Mutations at the interface between an antibody Fv and a bacterial mRNA interferase

The target is a bacterial mRNA interferase, an enzyme that cleaves messenger RNA. Its sequence as modeled is: MVSRGDVWWAALPDPVASEPAYERPVVIIQSDTFNRSRIQTVIVVALTSNLRLAEAPGNVRLSAKKTRLPKDSVANVSQIVTLDKAFLTDRCGRLDTATMLRIDDGVRLVLSL

The site spans several structural elements. Strands contribute W9, A11, E23, R24, D84 and D90, a loop runs from L12 to Y22, and a short helix presents A86 and F87. Other loops supply S49, P70 and K71.

The binder is an antibody Fv with a heavy chain (HC) and a light chain (LC). Its starting sequences are: VH: QVQLQESGPGLVKPSETLSLTCTVSGFNMSTSLLHWVRQAPGKGLEWLGVIMPKGLAYYNTPFTSRLTISVDTSKNQFSLKLSSVTAADTAVYYCARSKHAAFEHWGQGTLVTVSS VL: EIVLTQSPDFQSVTPKEKVTITCRASQSVEDYLHWYQQKPDQSPKLLIKHADVLVSGIPSRFSGSGSGTDFTLTINSLEAEDAATYYCQQSYSSTITFGQGTKLEIK

Folding the sequences together gives this model.
């Protein structure tokens, strides 16, 4: 059901307040081997409508057509979040392989892998 | 099609507990964010709180000591309990579902009057 | 808490005129600002989501603009059925807030 490269709306936890969350779009970066397992969680990168963040190292600008979101967004690769799969609320689309490779490069940069 | 419907007593005595139920259909309740919003007569909209997947609830600050929101997925219902009510709690109470961070679906509302 | 302040509180308007309603947030909400129409004895109805995205089924005379702290709802040729109260709402924070409302009446 959940696949790597999927774009979903999700209830993200507030990292400062430890409270249940606000709704944001995300892209799934967790491998499909793990997604198809019994693991309850999924690893995602948050998307932001703040297009200025496209200039940050490793971030990837995403067109509305590619994400099936109403507006362009940026994959904020420094905002990596693990959440329960139940907090994925609505599936919008899936990014192509070339786009996922750019996001992968950004994640590697941020994490020194 | 998405539907939400509030039900419960229209009259509640001061100091007692206001209790409402919202019955839902047309979407997966277990992966949805479900809210209560109220509107005092002639006043604006006031968000009360949300219940999240797995029954995790968050309440607007003025209500944290008096408000409980809960869910029963087997009945397609979520509920509101507001304790120690006063006349200031007289309002139309709406249940709503957020989608993409906006309140796209609303119930019809139910008036609750707090009076002796 | 993010406070949303609408302006004006009340406006009496002539049909076919352009109407502008503003909403100012006490801090940036990016584009997580939404607009609702509420007619007497009815539930609120979502008009505009994410500052400027028109909801399917809403007449094209409605539009929204802005980002950050300053937002505008525009009705580009008021019709009689547009007499209602209008609310902005932010979902940037986990604590959701609404503006105080703007009531439009027809002259």
């Amino acid at each position: 059901m959940v696949s790597r490269g999927d774009v979903w709306w999700a209830a993200l936890p507030d990292p400062v307040a430890s409270e249940p969350a606000y709704e944001r779009p995300v892209v799934i970066i967790q491998s499909d081997t793990f997604n198809r397992s019994r693991i309850q969680t999924v690893i995602v990168v948050a998307l932001t409508s703040n297009l200025r963040l496209a200039e940050a190292p490793g971030n990837v600008r995403l067109s509305a057509k590619k994400t099936r979101l109403p507006k362009d967004s940026v994959a904020n690769v420094s905002q990596i979040v693990t959440l329960d799969k139940a907090f994925l609320t609505d599936r919008c689309g899936r990014l192509d392989t070339a786009t996922m490779l750019r996001i992968d490069d950004g994640v590697r940069l941020v994490l020194s892998l | 099609q998405v539907q939400l419907q509030e039900s419960g007593p229209g009259l509640v005595k001061p100091s007692e507990t206001l209790s409402l139920t919202c019955t839902v259909s047309g979407f997966n309740m277990s992966t949805s964010l479900l809210h209560w919003v109220r509107q005092a007569p002639g006043k604006g909209l006031e968000w009360l709180g949300v219940i999240m997947p797995k029954g995790l609830a968050y309440y607007n600050t003025p209500f944290t000591s008096r408000l409980t929101i809960s869910v029963d997925t087997s009945k397609n219902q979520f509920s509101l309990k507001l304790s120690s009510v006063t006349a200031a709690d007289t309002a139309v109470y709406y249940c709503a579902r957020s989608k993409h961070a906006a309140f796209e679906h609303w119930g019809q509302g139910t008036l609750v009057t707090v009076s002796s | 808490e993010i406070v949303l302040t609408q302006s004006p509180d009340f406006q009496s308007v002539t049909p076919k005129e352009k109407v502008t309603i503003t909403c100012r947030a006490s801090q940036s909400v990016e584009d997580y600002l939404h607009w609702y129409q509420q007619k007497p004895d009815q539930s609120p109805k979502l008009l505009i989501k994410h500052a400027d995205v028109l909801v399917s089924g809403i007449p094209s005379r409605f539009s929204g603009s802005g980002s950050g702290t300053d937002f505008t709802l525009t009705i580009n040729s008021l019709e009689a059925e547009d007499a209602a109260t209008y609310y902005c709402q932010q979902s940037y924070s986990s604590t959701i807030t609404f503006g105080q409302g703007t009531k439009l009446e027809i002259k």

Numbering is sequential along each chain. Binder residues are marked HC or LC, and unmarked residues belong to the target. All structures and binding outcomes described here are computational predictions, not measurements. Each design is made from the template, meaning the best design up to that point, and is compared with it.

In the starting complex, the third HC binding loop engages W9, E23 and D90, while the second reaches both the E19 to A21 stretch and the surface formed by D84, A86 and F87. The LC covers R24 and directs two aspartates toward K71.

The first design carries HC Y58L, which is predicted to impair binding. The tyrosine, in the second HC loop, rests against E19 and P20, whereas leucine only grazes E19. LC Y32 also loses its contact with W9. The shorter side chain seems unable to cover this part of the target loop, and the starting design remains the template.

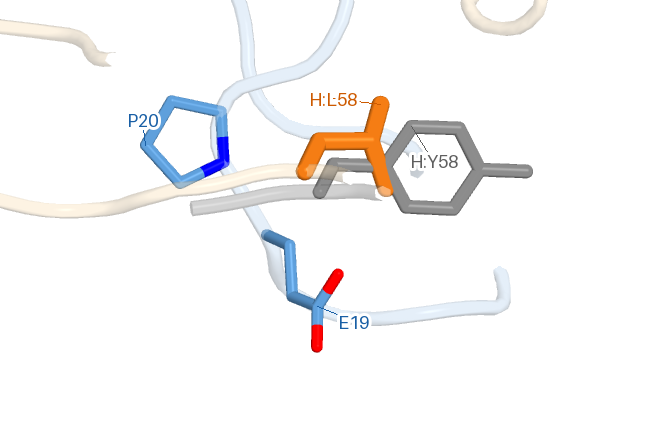
HC Y58L beside target E19 and P20, with the old side chain in gray, the new one in orange and target residues in blue. Dashes in these pictures mark polar contacts in a single prediction; some don't hold up in repeat predictions, and the text doesn't count them.

Compared with the template, the design combining HC L33A, HC P53A and LC S94T shows a loss of predicted affinity. HC L33 lies against A11 and E23, and HC P53 against A86 and F87, and the alanines give up that packing. LC position 94 skims the target loop as either serine or threonine. New hydrogen bonds to Y22 form elsewhere, but the loss of nonpolar contact probably outweighs them.

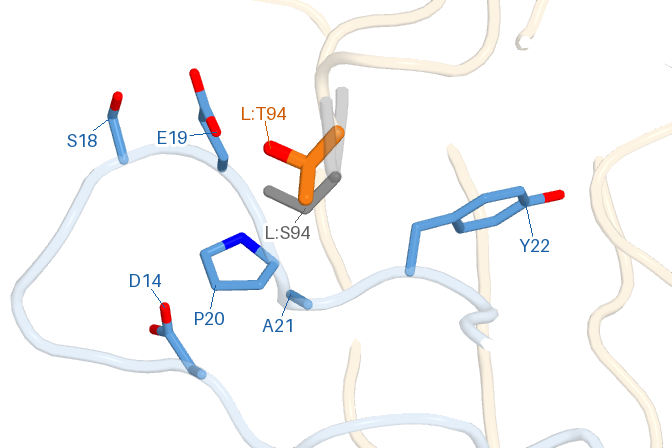
LC S94T beside target D14 and the stretch from S18 to Y22.

Grafting HC L33E, LC D52F and LC S91M onto the template greatly loosens its modeled grip. No reliable complex emerges, so only the old contacts can suggest why. Glutamate would bring a negative charge next to E23, phenylalanine cannot keep the salt bridge from LC D52 to K71, and methionine adds bulk near Y22 and R24. Any of these could contribute.

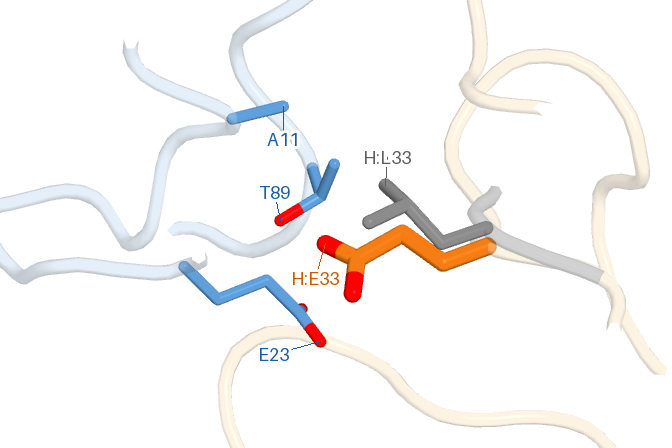
HC L33E laid onto the template's pose, with target A11, E23 and T89.

With HC K54D, LC D52E and LC Y92T, predicted binding suffers. HC K54 forms a salt bridge with D84, while the aspartate, which shares the charge of D84, touches F87 instead. LC E52 preserves the bridge to K71, but LC T92 loses the backbone hydrogen bond to R24. A new salt bridge from LC E30 to R24 apparently does not compensate, and the individual costs cannot be separated.

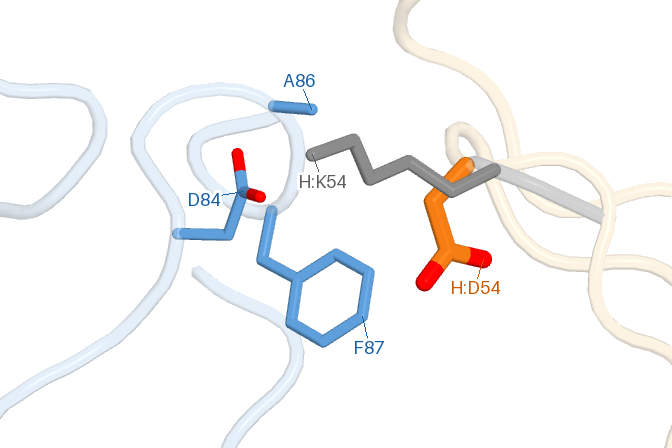
HC K54D with target D84, A86 and F87.

The next mutation modeled is HC L56I, and it appears to leave binding about the same. The leucine, in the second HC loop, has no persistent contact with the target. Isoleucine reaches F87, and LC S94 settles against A21 and Y22. These added contacts bring no evident benefit, and the mutation is not retained.

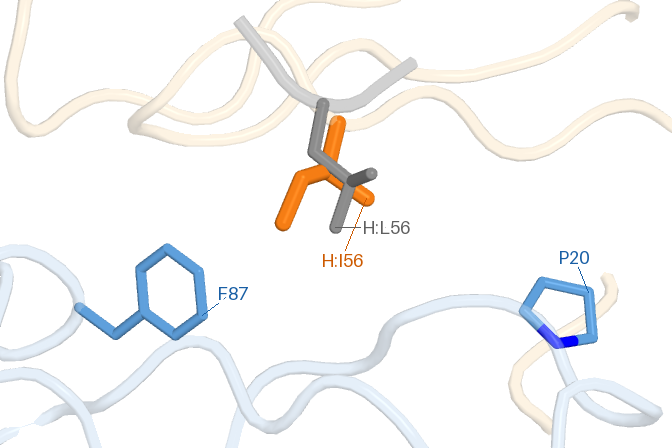
HC L56I with target P20 and F87.

Relative to the template, the binder carrying HC A101N shows a gain in predicted affinity. This residue of the third HC loop already hydrogen-bonds to E23 through its backbone. Asparagine keeps that bond, adds another to the backbone of E23 and packs against the residue, as suits a small amide beside a strand. HC L33, HC W47 and HC V50 also close around Y22, while HC M52 leaves A21 and HC Y58 leaves E19 and P20. The gain may reflect both the new bond and this repacking. This design becomes the template.

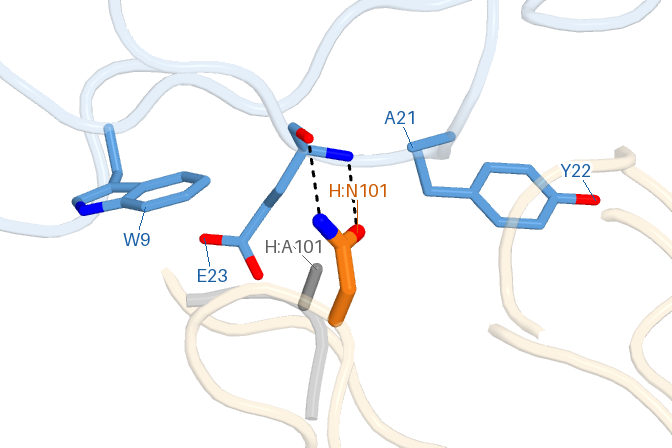
HC A101N with target W9, A21, Y22 and E23.

Adding HC L33Y, HC V50L and HC M52W to the new template sharply weakens its predicted hold. All three original residues contact Y22, and none of their larger replacements does. The tyrosine lies against A11, A21 and E23, the leucine has no stable partner, and the tryptophan meets F87. The binder shifts, breaking the salt bridge from HC K54 to D84. The combined bulk probably overfills the space around Y22.

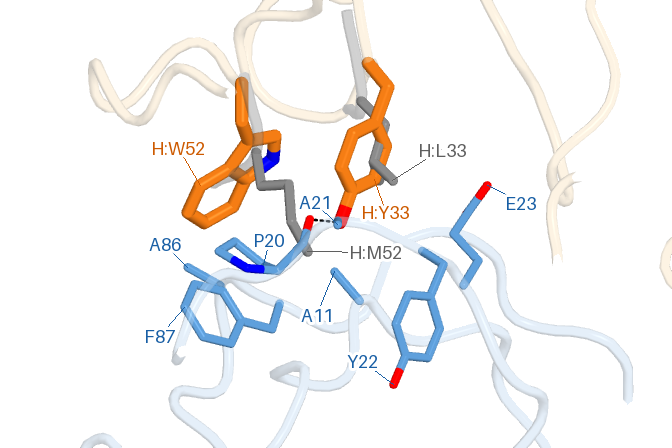
HC L33Y and HC M52W with target A11, P20 to E23, A86 and F87.

In the case of HC V50L, LC D52Y and LC S91T, computed binding is essentially unaffected. HC L50 still contacts Y22, which suggests that leucine can fit here when its neighbors are unchanged. LC Y52 exchanges the salt bridge with K71 for packing against it, and LC position 91 stays in marginal contact with A21. The template is kept.

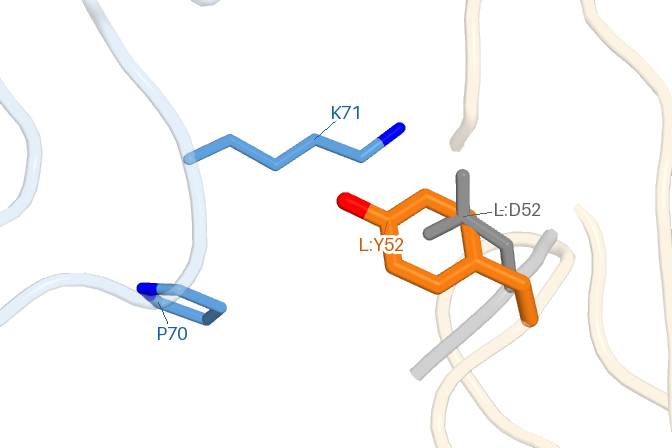
LC D52Y with target P70 and K71.

Modeled alone, HC M52L appears to impair binding severely. Methionine spans A11 and Y22, but leucine only brushes A11. HC W47 and HC V50 also lose Y22, and HC Y58 loses a hydrogen bond it makes to the backbone of D14 in this template. Both residues are hydrophobic and similar in size, so the reach and flexibility of unbranched methionine are probably what matter.

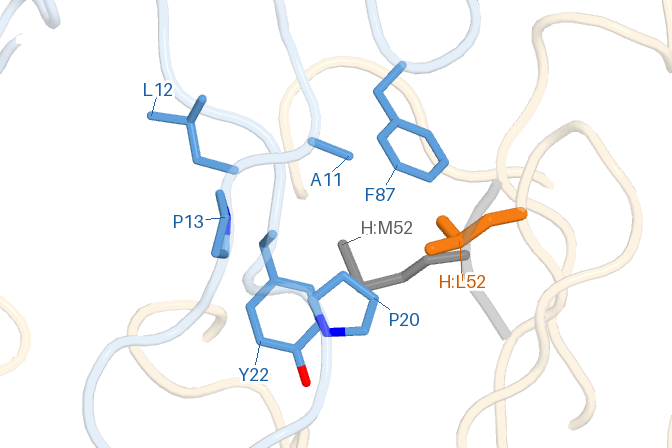
HC M52L with target A11, L12, P13, P20, Y22 and F87.

Against the template, the binder carrying HC H100I shows a large loss of predicted affinity. This histidine in the third HC loop packs against W9, hydrogen-bonds to W9 and D90, and bonds to E23 through its backbone. The mutant cannot be placed on the target with confidence. Isolacking both a flat ring and polar side-chain atoms, isoleucine plausibly removes a central anchor.

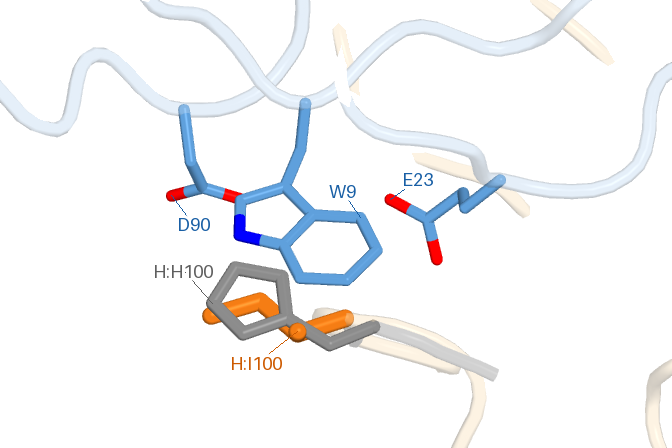
HC H100I with target W9, E23 and D90.

Introducing HC Y58I, HC N101Y and LC Y92H greatly loosens the template's expected grip. HC I58 touches P13 and Y22 but lacks the tyrosine's bond to D14. HC Y101 keeps both hydrogen bonds to E23 and spreads onto W9, P20 and R24. LC H92 retains a backbone bond with A21 while moving from P20 to S18. So much contact survives that the size of the loss is not readily explained.

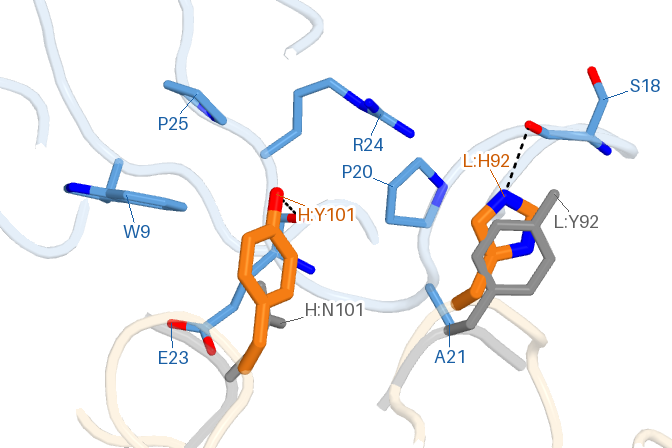
HC N101Y and LC Y92H with target W9, S18, P20, A21 and E23 to P25.

With HC N101F alone, predicted binding suffers heavily. Asparagine fits closely against E23, whereas the phenylalanine design yields no dependable binding geometry. Since alanine and asparagine are both accommodated, and the design containing tyrosine also fares poorly, this position probably has too little room for an aromatic ring.

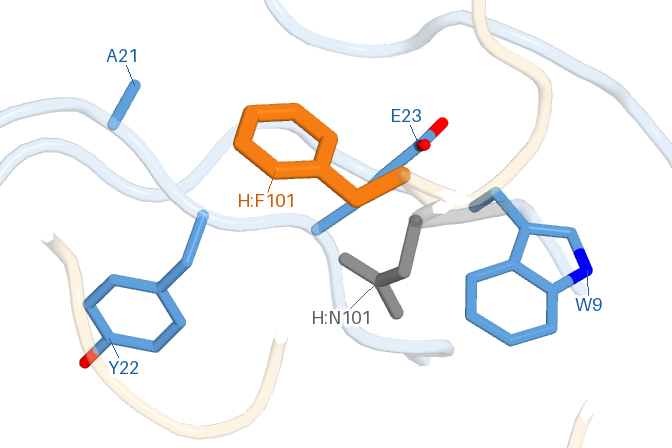
HC N101F with target W9, A21, Y22 and E23.

The combination of HC T31S, HC P53S and HC H100S is modeled next, and it appears to impair binding greatly. No trustworthy complex is obtained. The serines would reduce the surface that HC T31 offers to A86 and that HC P53 offers to A86 and F87, and would remove the ring that engages W9 and D90. The earlier isoleucine result makes the missing histidine a likely contributor, although it is not isolated here.

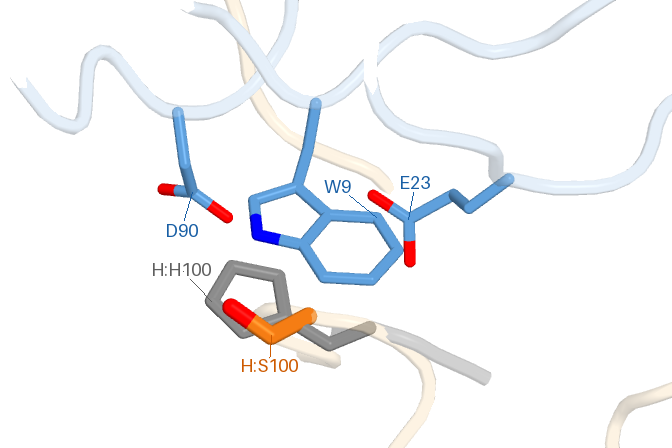
HC H100S with target W9, E23 and D90.

Compared with the template, the binder carrying HC Y58E shows little change in predicted affinity. Tyrosine bonds to the backbone of D14 and lies against P15 and Y22. Glutamate keeps only the Y22 contact and brings a like charge near D14, while HC M52 loses A11. The contacts do not explain this tolerance, and the mutation is not carried forward.

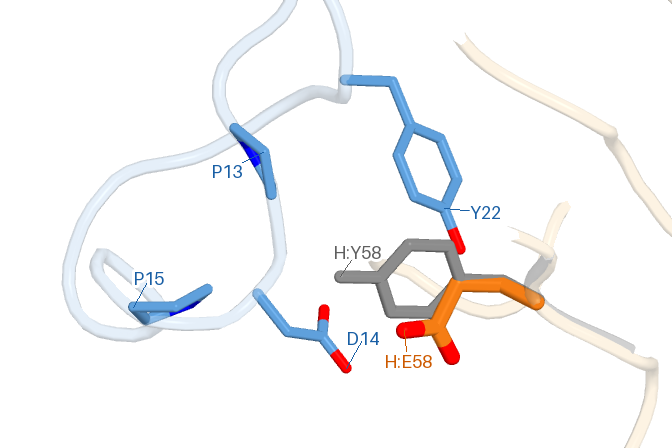
HC Y58E with target P13, D14, P15 and Y22.

Grafting HC K54L, HC K99R and HC N101A onto the template improves its predicted grip. HC L54 gives up the salt bridge to D84 but packs against it along with A86 and F87, a largely nonpolar patch that should suit leucine. HC R99 maintains the lysine's salt bridge to D90. HC A101 restores the starting residue and keeps only its backbone bond to E23, which regains a hydrogen bond from HC S98. HC Y58 moves its backbone partner from D14 to P13. No single mutation can be credited, and all three pass into the new template.

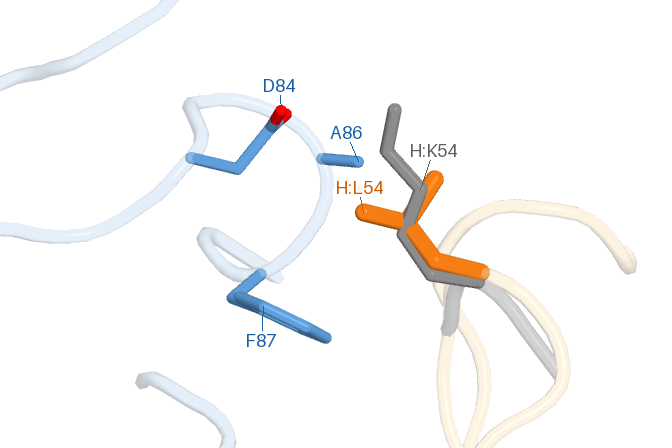
HC K54L with target D84, A86 and F87.

As for HC S30T, modeled binding is effectively unchanged. Serine and threonine alike make only glancing contact with A86 from the first HC loop, so the extra methyl group seems to have little to act on. The template keeps its serine.

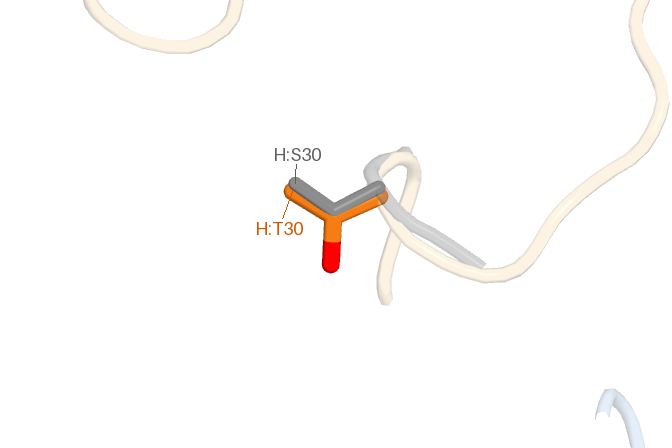
HC S30T, with no target residue near enough to be drawn.

A design with HC Y58N, HC R99L and LC D52Y is predicted to bind less well. HC N58 hydrogen-bonds to Y22, replacing the tyrosine's bond to P13 and its packing against P15 and Y22. HC L99 and LC Y52 still touch D90 and K71, respectively, but neither can form a salt bridge. The earlier tolerance of a design containing LC D52Y points tentatively to the HC mutations.

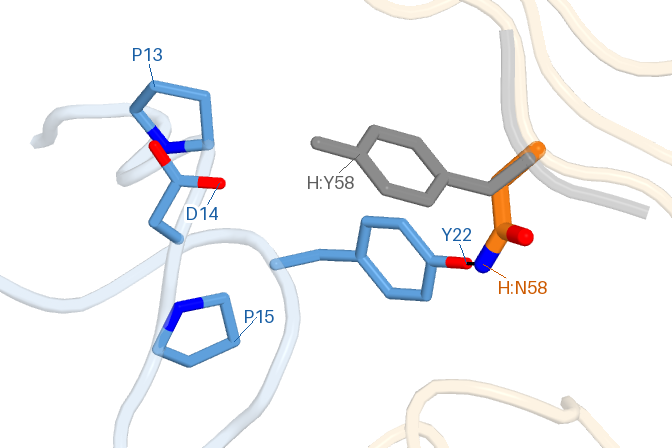
HC Y58N with target P13, D14, P15 and Y22.

Relative to the template, the binder carrying HC Y58A, LC S93E and LC S94D shows a loss of computed affinity. HC A58 retains Y22 but loses P13 and P15. LC E93 remains peripheral, and LC D94 keeps its backbone bond to Y22 while shifting its packing from P15 to Y22. Reduced coverage of the loop and added negative charge near the acidic D14 and E19 are both plausible causes.

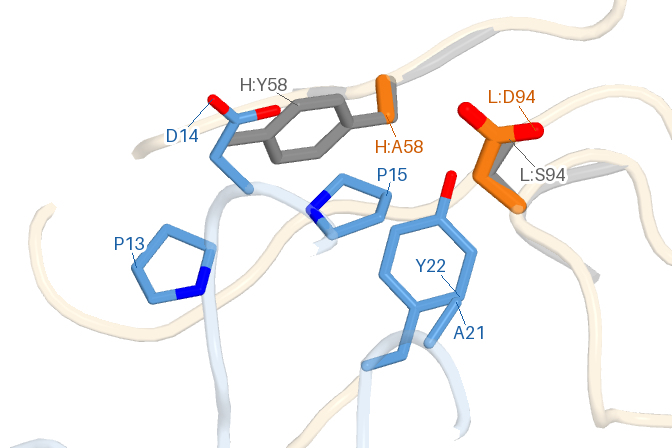
LC S94D and HC Y58A with target P13, D14, P15, A21 and Y22.

The best design overall is therefore the template produced by HC K54L, HC K99R and HC N101A. Because the last of these is a reversion, it differs from the start only by HC K54L and HC K99R, yet it is predicted to bind far better, with a confidently modeled interface. Its sequences are: VH: QVQLQESGPGLVKPSETLSLTCTVSGFNMSTSLLHWVRQAPGKGLEWLGVIMPLGLAYYNTPFTSRLTISVDTSKNQFSLKLSSVTAADTAVYYCARSRHAAFEHWGQGTLVTVSS VL: EIVLTQSPDFQSVTPKEKVTITCRASQSVEDYLHWYQQKPDQSPKLLIKHADVLVSGIPSRFSGSGSGTDFTLTINSLEAEDAATYYCQQSYSSTITFGQGTKLEIK

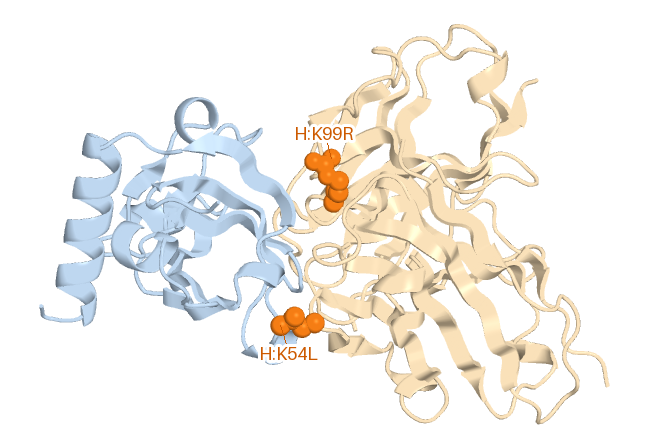
The final complex, with the target in pale blue, the binder in pale orange and the side chains that differ from the start as orange spheres.

The predictions favor a binder whose third HC loop meets the target's strands with polar groups: histidine at HC 100 against W9 and D90, a positive residue at HC 99 opposite D90, and a small residue, alanine or asparagine, at HC 101 beside E23. Around A11 and Y22 they favor closely fitted hydrophobic side chains, notably methionine at HC 52, supported by leucine at HC 33. Proline at HC 53 and leucine at HC 54 cover A86 and F87, the leucine being favored together with arginine at HC 99. No tested replacement improves on tyrosine at HC 58, although glutamate is tolerated. The LC aspartates complement K71, but the salt bridge from LC 52 appears replaceable.

The predictions argue against replacing HC H100, branching the side chain at HC 52 or placing an aromatic ring at HC 101. On the less direct evidence of combined mutations, they also disfavor crowding Y22, trimming HC L33 and HC P53, and adding acidic residues opposite E23 or D84.